The target is a gamma-glutamylcyclotransferase AIG2-like domain-containing protein from a Nitrospinota bacterium, possibly just one domain of it.

Target sequence: MRRVRISAEPPERPILYFAYGANLHHDGMRLRCPRSRPLRLARLMGHALRIALPQKISSAHGWATVVPEAGAQVPGVLYLLLERDIDTLDSYEDYPEIYGREKVSVESDIGNEEALIYMMVDPIQEARPSPEYAATLRHGYRENGLPMEVLEAALGQKD

Starting binder, a 63-residue minibinder with three helices: DEYKKAQKQVFRILKHSGYTDTEQLKKIIKKMMSEVEKSGSKYSKAKMEILKEFLKRLEGEQE

The site is mostly helical, taking in target Leu31, Arg32, the stretch from Asp87 to Glu93, Thr136 and His139, with Trp63 on a strand and His25 and Asp94 in loops. All structures and binding effects here are computed, and none is measured. Each mutant is built on the baseline, the best design up to that point.

## Mutant 1: Lys8Tyr/Lys15Tyr

Relative to the baseline, Lys8Tyr/Lys15Tyr is predicted to bind far worse. In binder helix 1, Lys8 forms a salt bridge with target Asp94, while Lys15 pairs with Glu93 and lies against Trp63 and Tyr92. The mutant cannot be placed reliably on the target. Tyrosine can make neither salt bridge, a plausible cause, though the two effects cannot be separated.

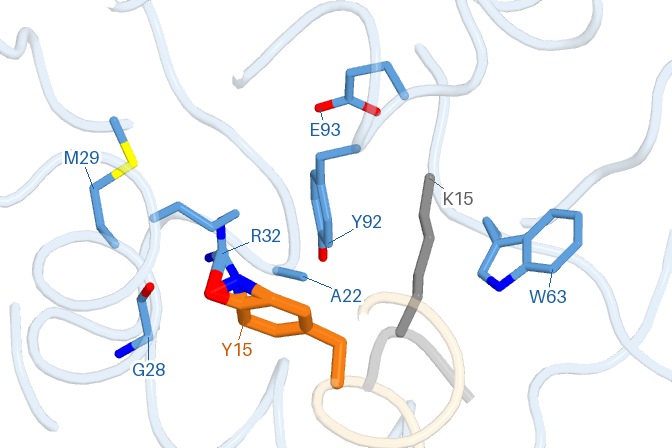
Lys15Tyr near target Trp63, Tyr92 and Glu93, with the old side chain gray, the new one orange and target residues blue. Dashes in these pictures mark polar contacts in a single prediction; only those that persist from model to model count as bonds in the text.

## Mutant 2: Thr22Ser/Leu58Val

The modelled grip of Thr22Ser/Leu58Val neither tightens nor loosens appreciably. Binder Thr22, in helix 2, hydrogen-bonds to target Asp27, and Leu58, in helix 3, rests against target Leu31. Their smaller replacements only graze these partners, while binder Tyr19 gains a hydrogen bond to target Arg32. The old contacts may be modest, or the new bond may compensate. The baseline stays.

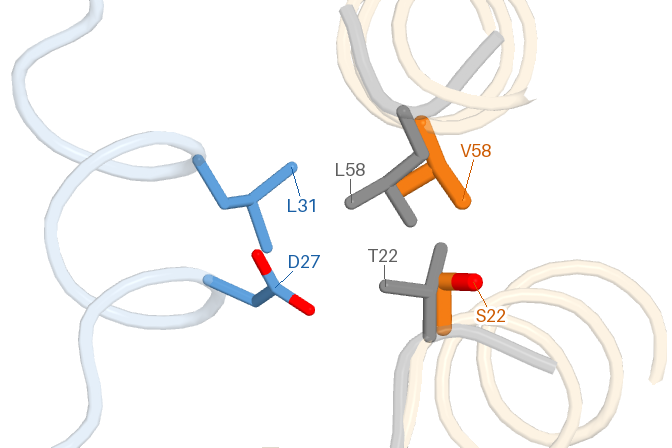
Thr22Ser/Leu58Val with target Asp27 and Leu31.

## Mutant 3: Lys8Leu

Lys8Leu loosens the binder's predicted hold. Binder Lys8 runs along target Ser91 to pair with Asp94, and with leucine there the binding mode becomes uncertain. Leucine, like tyrosine earlier, offers the aspartate no positive charge, which suggests that this salt bridge matters.

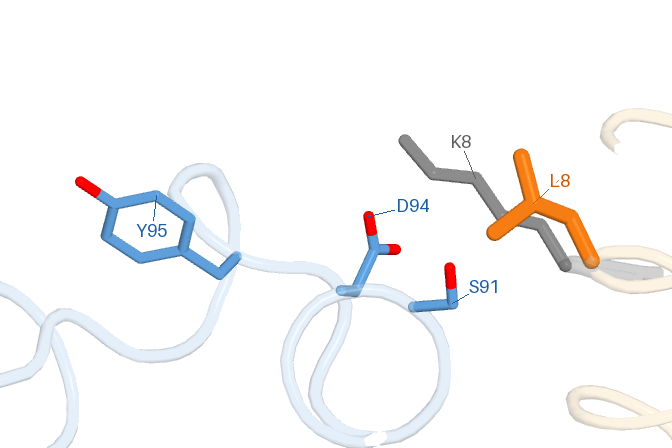
Lys8Leu with target Ser91, Asp94 and Tyr95.

## Mutant 4: Lys4Leu/Phe11Tyr

Lys4Leu/Phe11Tyr seems, by computation, to bind less strongly than the baseline. In binder helix 1, Lys4 hydrogen-bonds to target Ser91 and the Asp87 backbone, and Phe11 nestles among Arg32, Thr88, Ser91 and Tyr92. No dependable complex emerges. Leucine cannot make those side-chain bonds and tyrosine's hydroxyl may fit poorly, so either could be responsible.

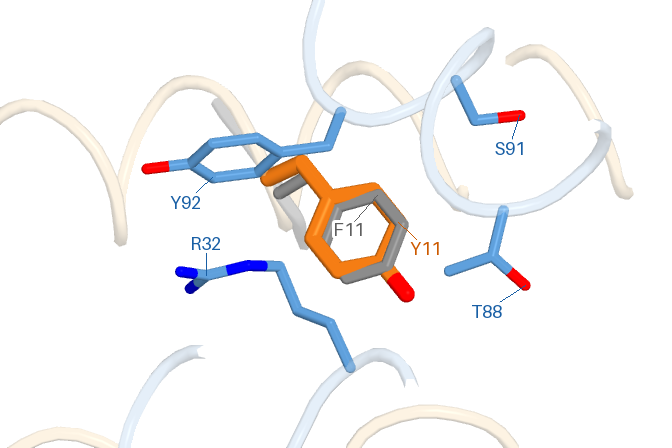
Phe11Tyr with target Arg32, Thr88, Ser91 and Tyr92.

## Mutant 5: Asp21Leu

In Asp21Leu, predicted recognition of the target is poorer than in the baseline. Binder Asp21, in the loop before helix 2, only brushes target His25. Leucine makes no lasting contact, though binder Tyr19 again bonds to target Arg32. These contacts do not explain the loss. Aspartate often caps the start of a helix, and may do so here.

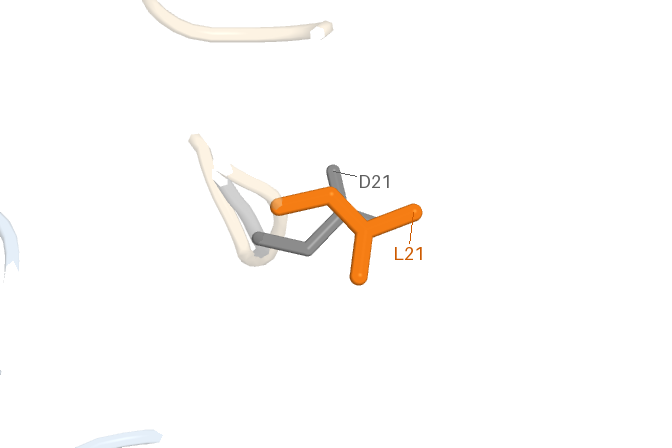
Asp21Leu, with no target residue close enough to draw.

## Mutant 6: Phe11Val/Leu58Phe

The Phe11Val/Leu58Phe mutant is expected to bind much less avidly than the baseline. Its position on the target is unresolved. Valine probably underfills the space that binder Phe11 occupies beside target Tyr92, while a ring replacing binder Leu58 may crowd target Leu31. The pair does not show which matters more.

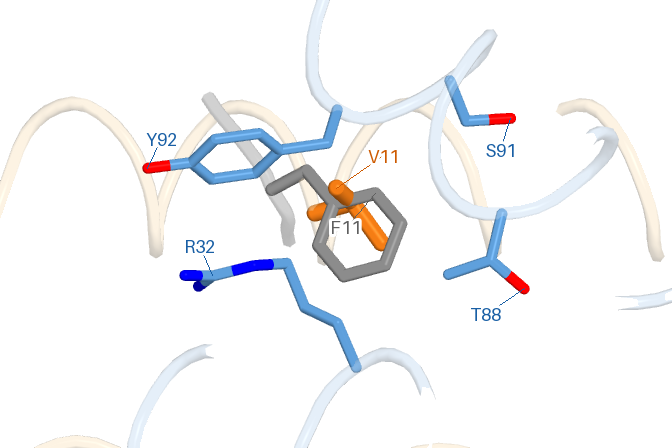
Phe11Val with target Arg32, Thr88, Ser91 and Tyr92.

## Mutant 7: Phe11Val/Arg57Val

Relative to the baseline, Phe11Val/Arg57Val is computed to bind far worse. Binder Arg57, in helix 3, hydrogen-bonds to the target's Leu31 backbone and lies against Pro34, and its own backbone bonds to Arg30. The mutant finds no clear placement. Valine lacks arginine's reach, but with Phe11 also gone, the cost of losing Arg57 is unknown.

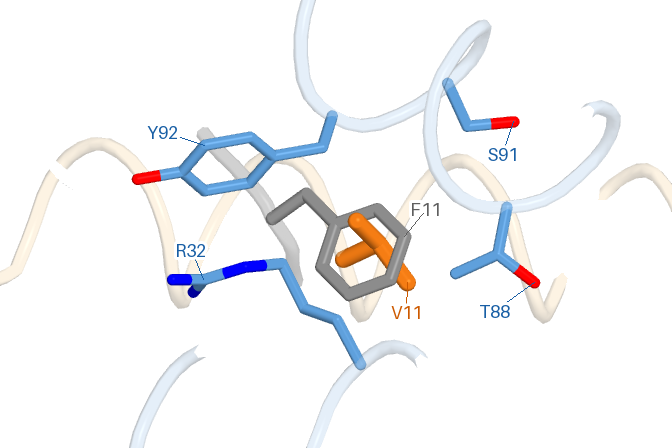
Phe11Val, from this pair, beside target Arg32, Thr88, Ser91 and Tyr92.

## Mutant 8: Lys4Leu/Phe54Arg

The predicted grip of Lys4Leu/Phe54Arg loosens greatly. Binder Phe54, in helix 3, makes a hydrophobic contact with target Leu31, and the mutant yields no trustworthy complex. Arginine brings a charge to that greasy patch, near target Arg32, which is probably unfavorable. Losing the hydrogen bonds of binder Lys4 may also contribute.

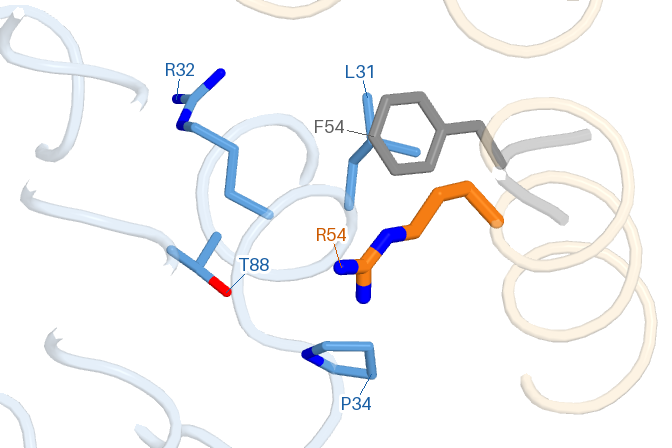
Phe54Arg with target Leu31, Arg32, Pro34 and Thr88.

## Mutant 9: Phe11Ile

Phe11Ile makes the computed hold much looser. This substitution alone leaves the binder without a well-defined position. Isoleucine is hydrophobic, but like valine it is branched close to the backbone and poorly suited to a helix. Probably neither can replace the broad ring between target Arg32, Thr88, Ser91 and Tyr92.

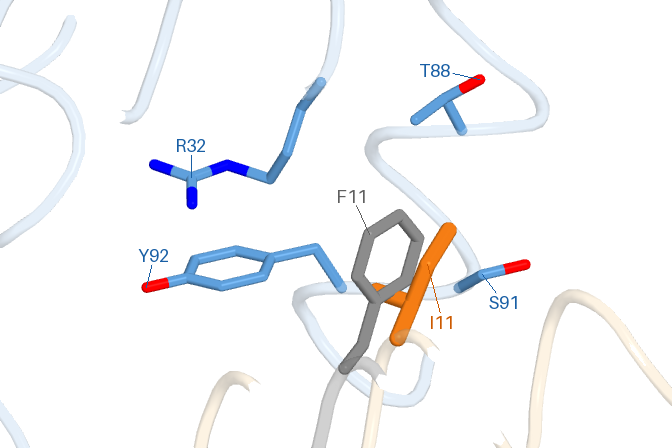
Phe11Ile with target Arg32, Thr88, Ser91 and Tyr92.

## Mutant 10: Tyr19Glu/Thr20Val

Tyr19Glu/Thr20Val appears in the model to bind more strongly than the baseline. In the binder's loop, Tyr19 lies against target His25 and Gly28. Glu19 keeps its backbone bonds to His25 and Thr136, but forms a salt bridge with Arg32 and touches and hydrogen-bonds to Tyr92. Val20 trades Thr20's backbone bond to His139 for nonpolar contact with Thr136 and His139.

Elsewhere, binder Arg57 settles against target Leu31, while binder Thr22 and Leu25 lose their contacts with Asp27 and Leu31. Charge pairing and added packing could both help, and neither substitution is tested alone. The pair becomes the baseline.

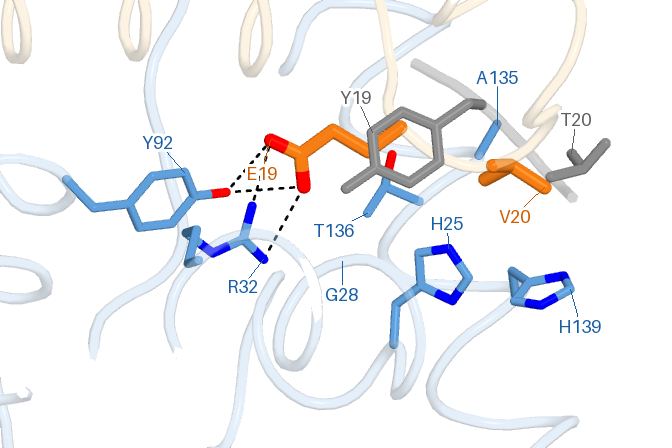
Tyr19Glu/Thr20Val with target His25, Arg32, Tyr92, Thr136 and His139.

## Mutant 11: Gln24Asn

In Gln24Asn, modelled recognition is poorer than in the baseline. Neither side chain at this position in binder helix 2 keeps contact with the target, so the interface offers no explanation. Asparagine's lower helix propensity is one possibility.

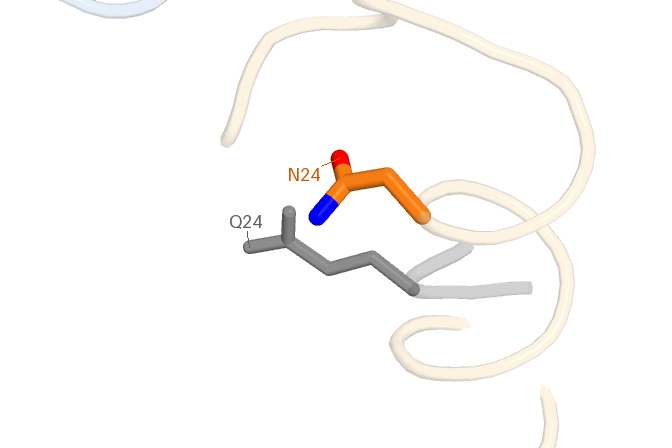
Gln24Asn, with no target residue near enough to show.

## Mutant 12: Leu58Tyr

The Leu58Tyr mutant is predicted to bind far less avidly than the baseline. Binder Leu58 sits against target Leu31, and with tyrosine the complex is no longer modelled convincingly. Space is probably limited here: the smaller valine is tolerated in its pair, while both mutants with an aromatic ring at this position fare much worse.

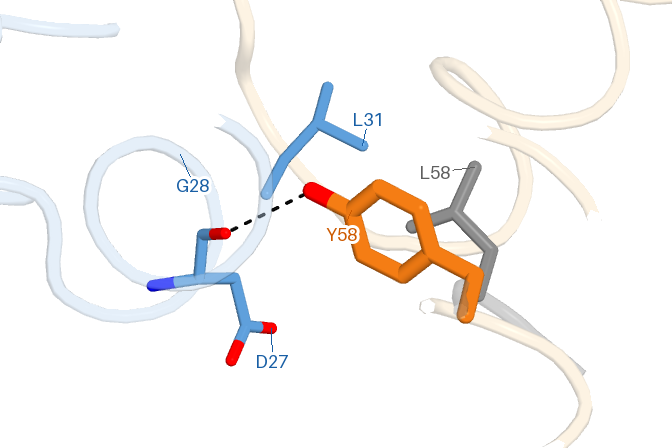
Leu58Tyr with target Asp27, Gly28 and Leu31.

## Mutant 13: Phe54Leu

Relative to the baseline, Phe54Leu is expected to bind better. Binder Leu54 touches target Leu31 just as the phenylalanine does, and binder Lys8 gains a hydrogen bond to the target's Tyr95 backbone. A smaller side chain that stays hydrophobic, unlike the earlier arginine, may let the binder seat more closely. The substitution is carried forward.

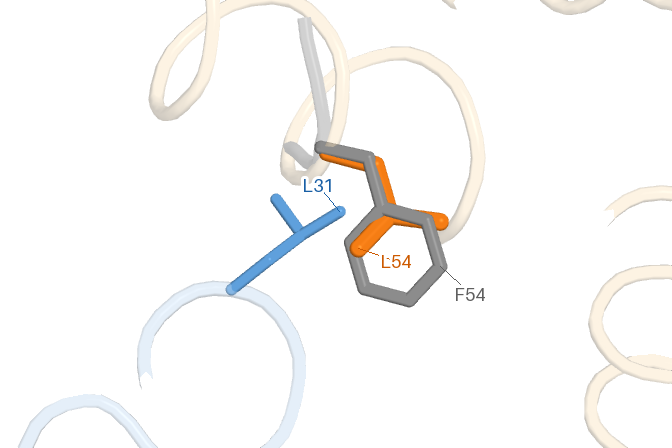
Phe54Leu with target Leu31.

## Mutant 14: His16Asn

The computed grip of His16Asn tightens. Binder His16, in helix 1, only skims target His61, Ser130 and Glu132. Asn16 rests against Trp63 and hydrogen-bonds to it, and its backbone bonds to Ser130. The compact amide seems to fit this polar spot better than the ring. It joins the baseline.

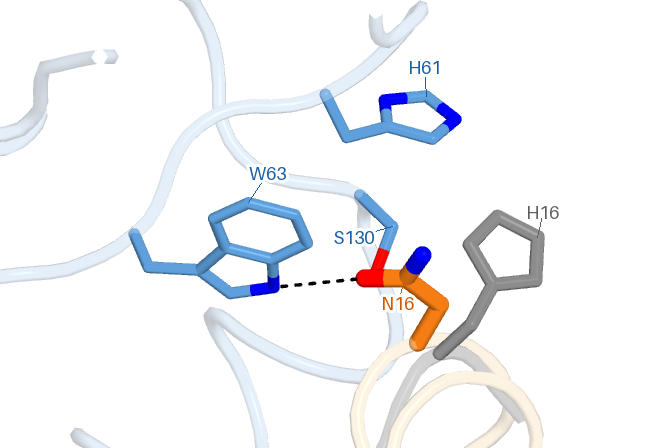
His16Asn with target His61, Trp63 and Ser130.

## Mutant 15: Lys31Ser

Lys31Ser leaves the predicted hold about the same. Neither lysine nor serine at this position in binder helix 2 engages the target consistently, which fits the neutral result. The baseline keeps Lys31.

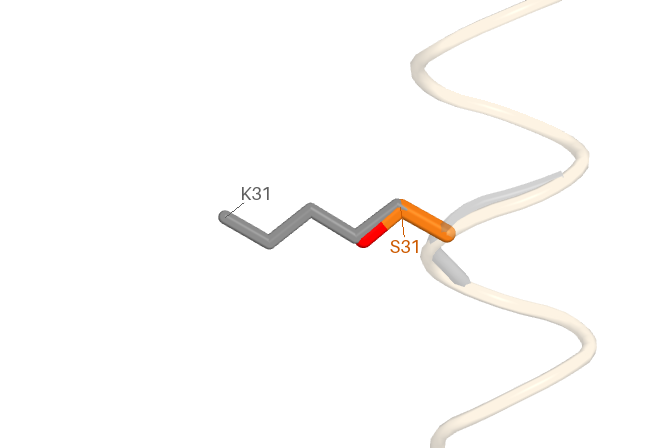
Lys31Ser, with no target residue within drawing range.

## Mutant 16: Lys15Glu

Lys15Glu seems, in the prediction, to bind much less strongly than the baseline. Binder Lys15 lies among target Trp63, Tyr92 and Tyr133 and pairs with Glu93. The mutant has no reliable binding mode. Glutamate would likely repel Glu93 and, like the earlier tyrosine, cannot supply the positive charge that this aromatic, acidic pocket appears to need.

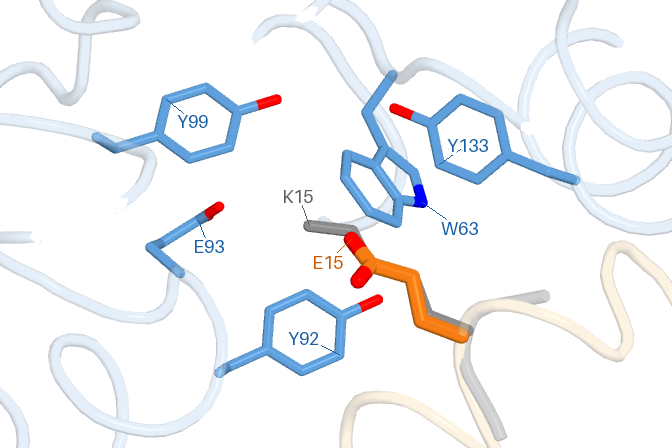
Lys15Glu, laid onto the baseline's pose, with target Trp63, Tyr92, Glu93 and Tyr133.

## Mutant 17: Met32Gln

In Met32Gln, computed recognition is about equal to the baseline's. This position in binder helix 2 has no persistent target contact before or after. Binder Lys15 gains a hydrogen bond to the target's Tyr92 backbone, to no evident benefit, and Met32 stays.

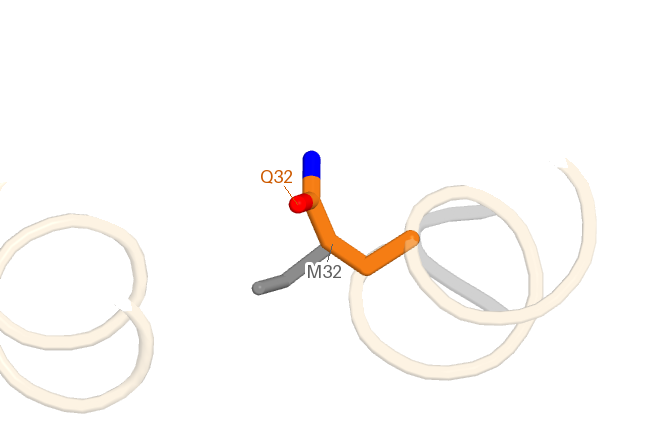
Met32Gln, with no target residue close enough to draw.

## What the target wants

The best design is mutant 14, carrying His16Asn/Tyr19Glu/Thr20Val/Phe54Leu. Its interface is modelled with confidence, and it is predicted to bind far better than the start.

Final sequence: DEYKKAQKQVFRILKNSGEVDTEQLKKIIKKMMSEVEKSGSKYSKAKMEILKELLKRLEGEQE

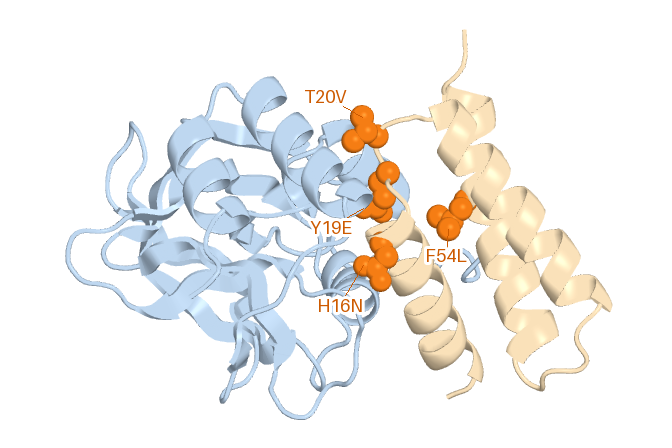
The whole final complex, with the target pale blue, the binder pale orange and side chains that differ from the start as orange spheres.

The predictions favor a binder helix 1 that meets the target's acidic stretch with positive charge: Lys8 and Arg12 at Asp94, Lys15 at Glu93 and Lys4 at Asp87, with Gln7 bonding to Ser91. Single substitutions support the two lysines at 8 and 15. Binder position 11 suits phenylalanine, against target Tyr92, and position 16 a small amide beside Trp63.

In the binder's loop, the favored combination is an acid at 19 facing target Arg32 and a small hydrophobe at 20 against Thr136 and His139. In helix 3, leucines at 54 and 58 surround target Leu31, together with Arg57.

The predictions disfavor removing the positive charge at binder position 8, reversing it at 15, and placing a branched aliphatic residue at 11 or a bulky ring at 58. Arginine at 54 is suspect, though tested only in a pair. Binder positions 31 and 32 tolerate the substitutions tried, but Asp21 and Gln24 are best kept despite making little or no contact with the target.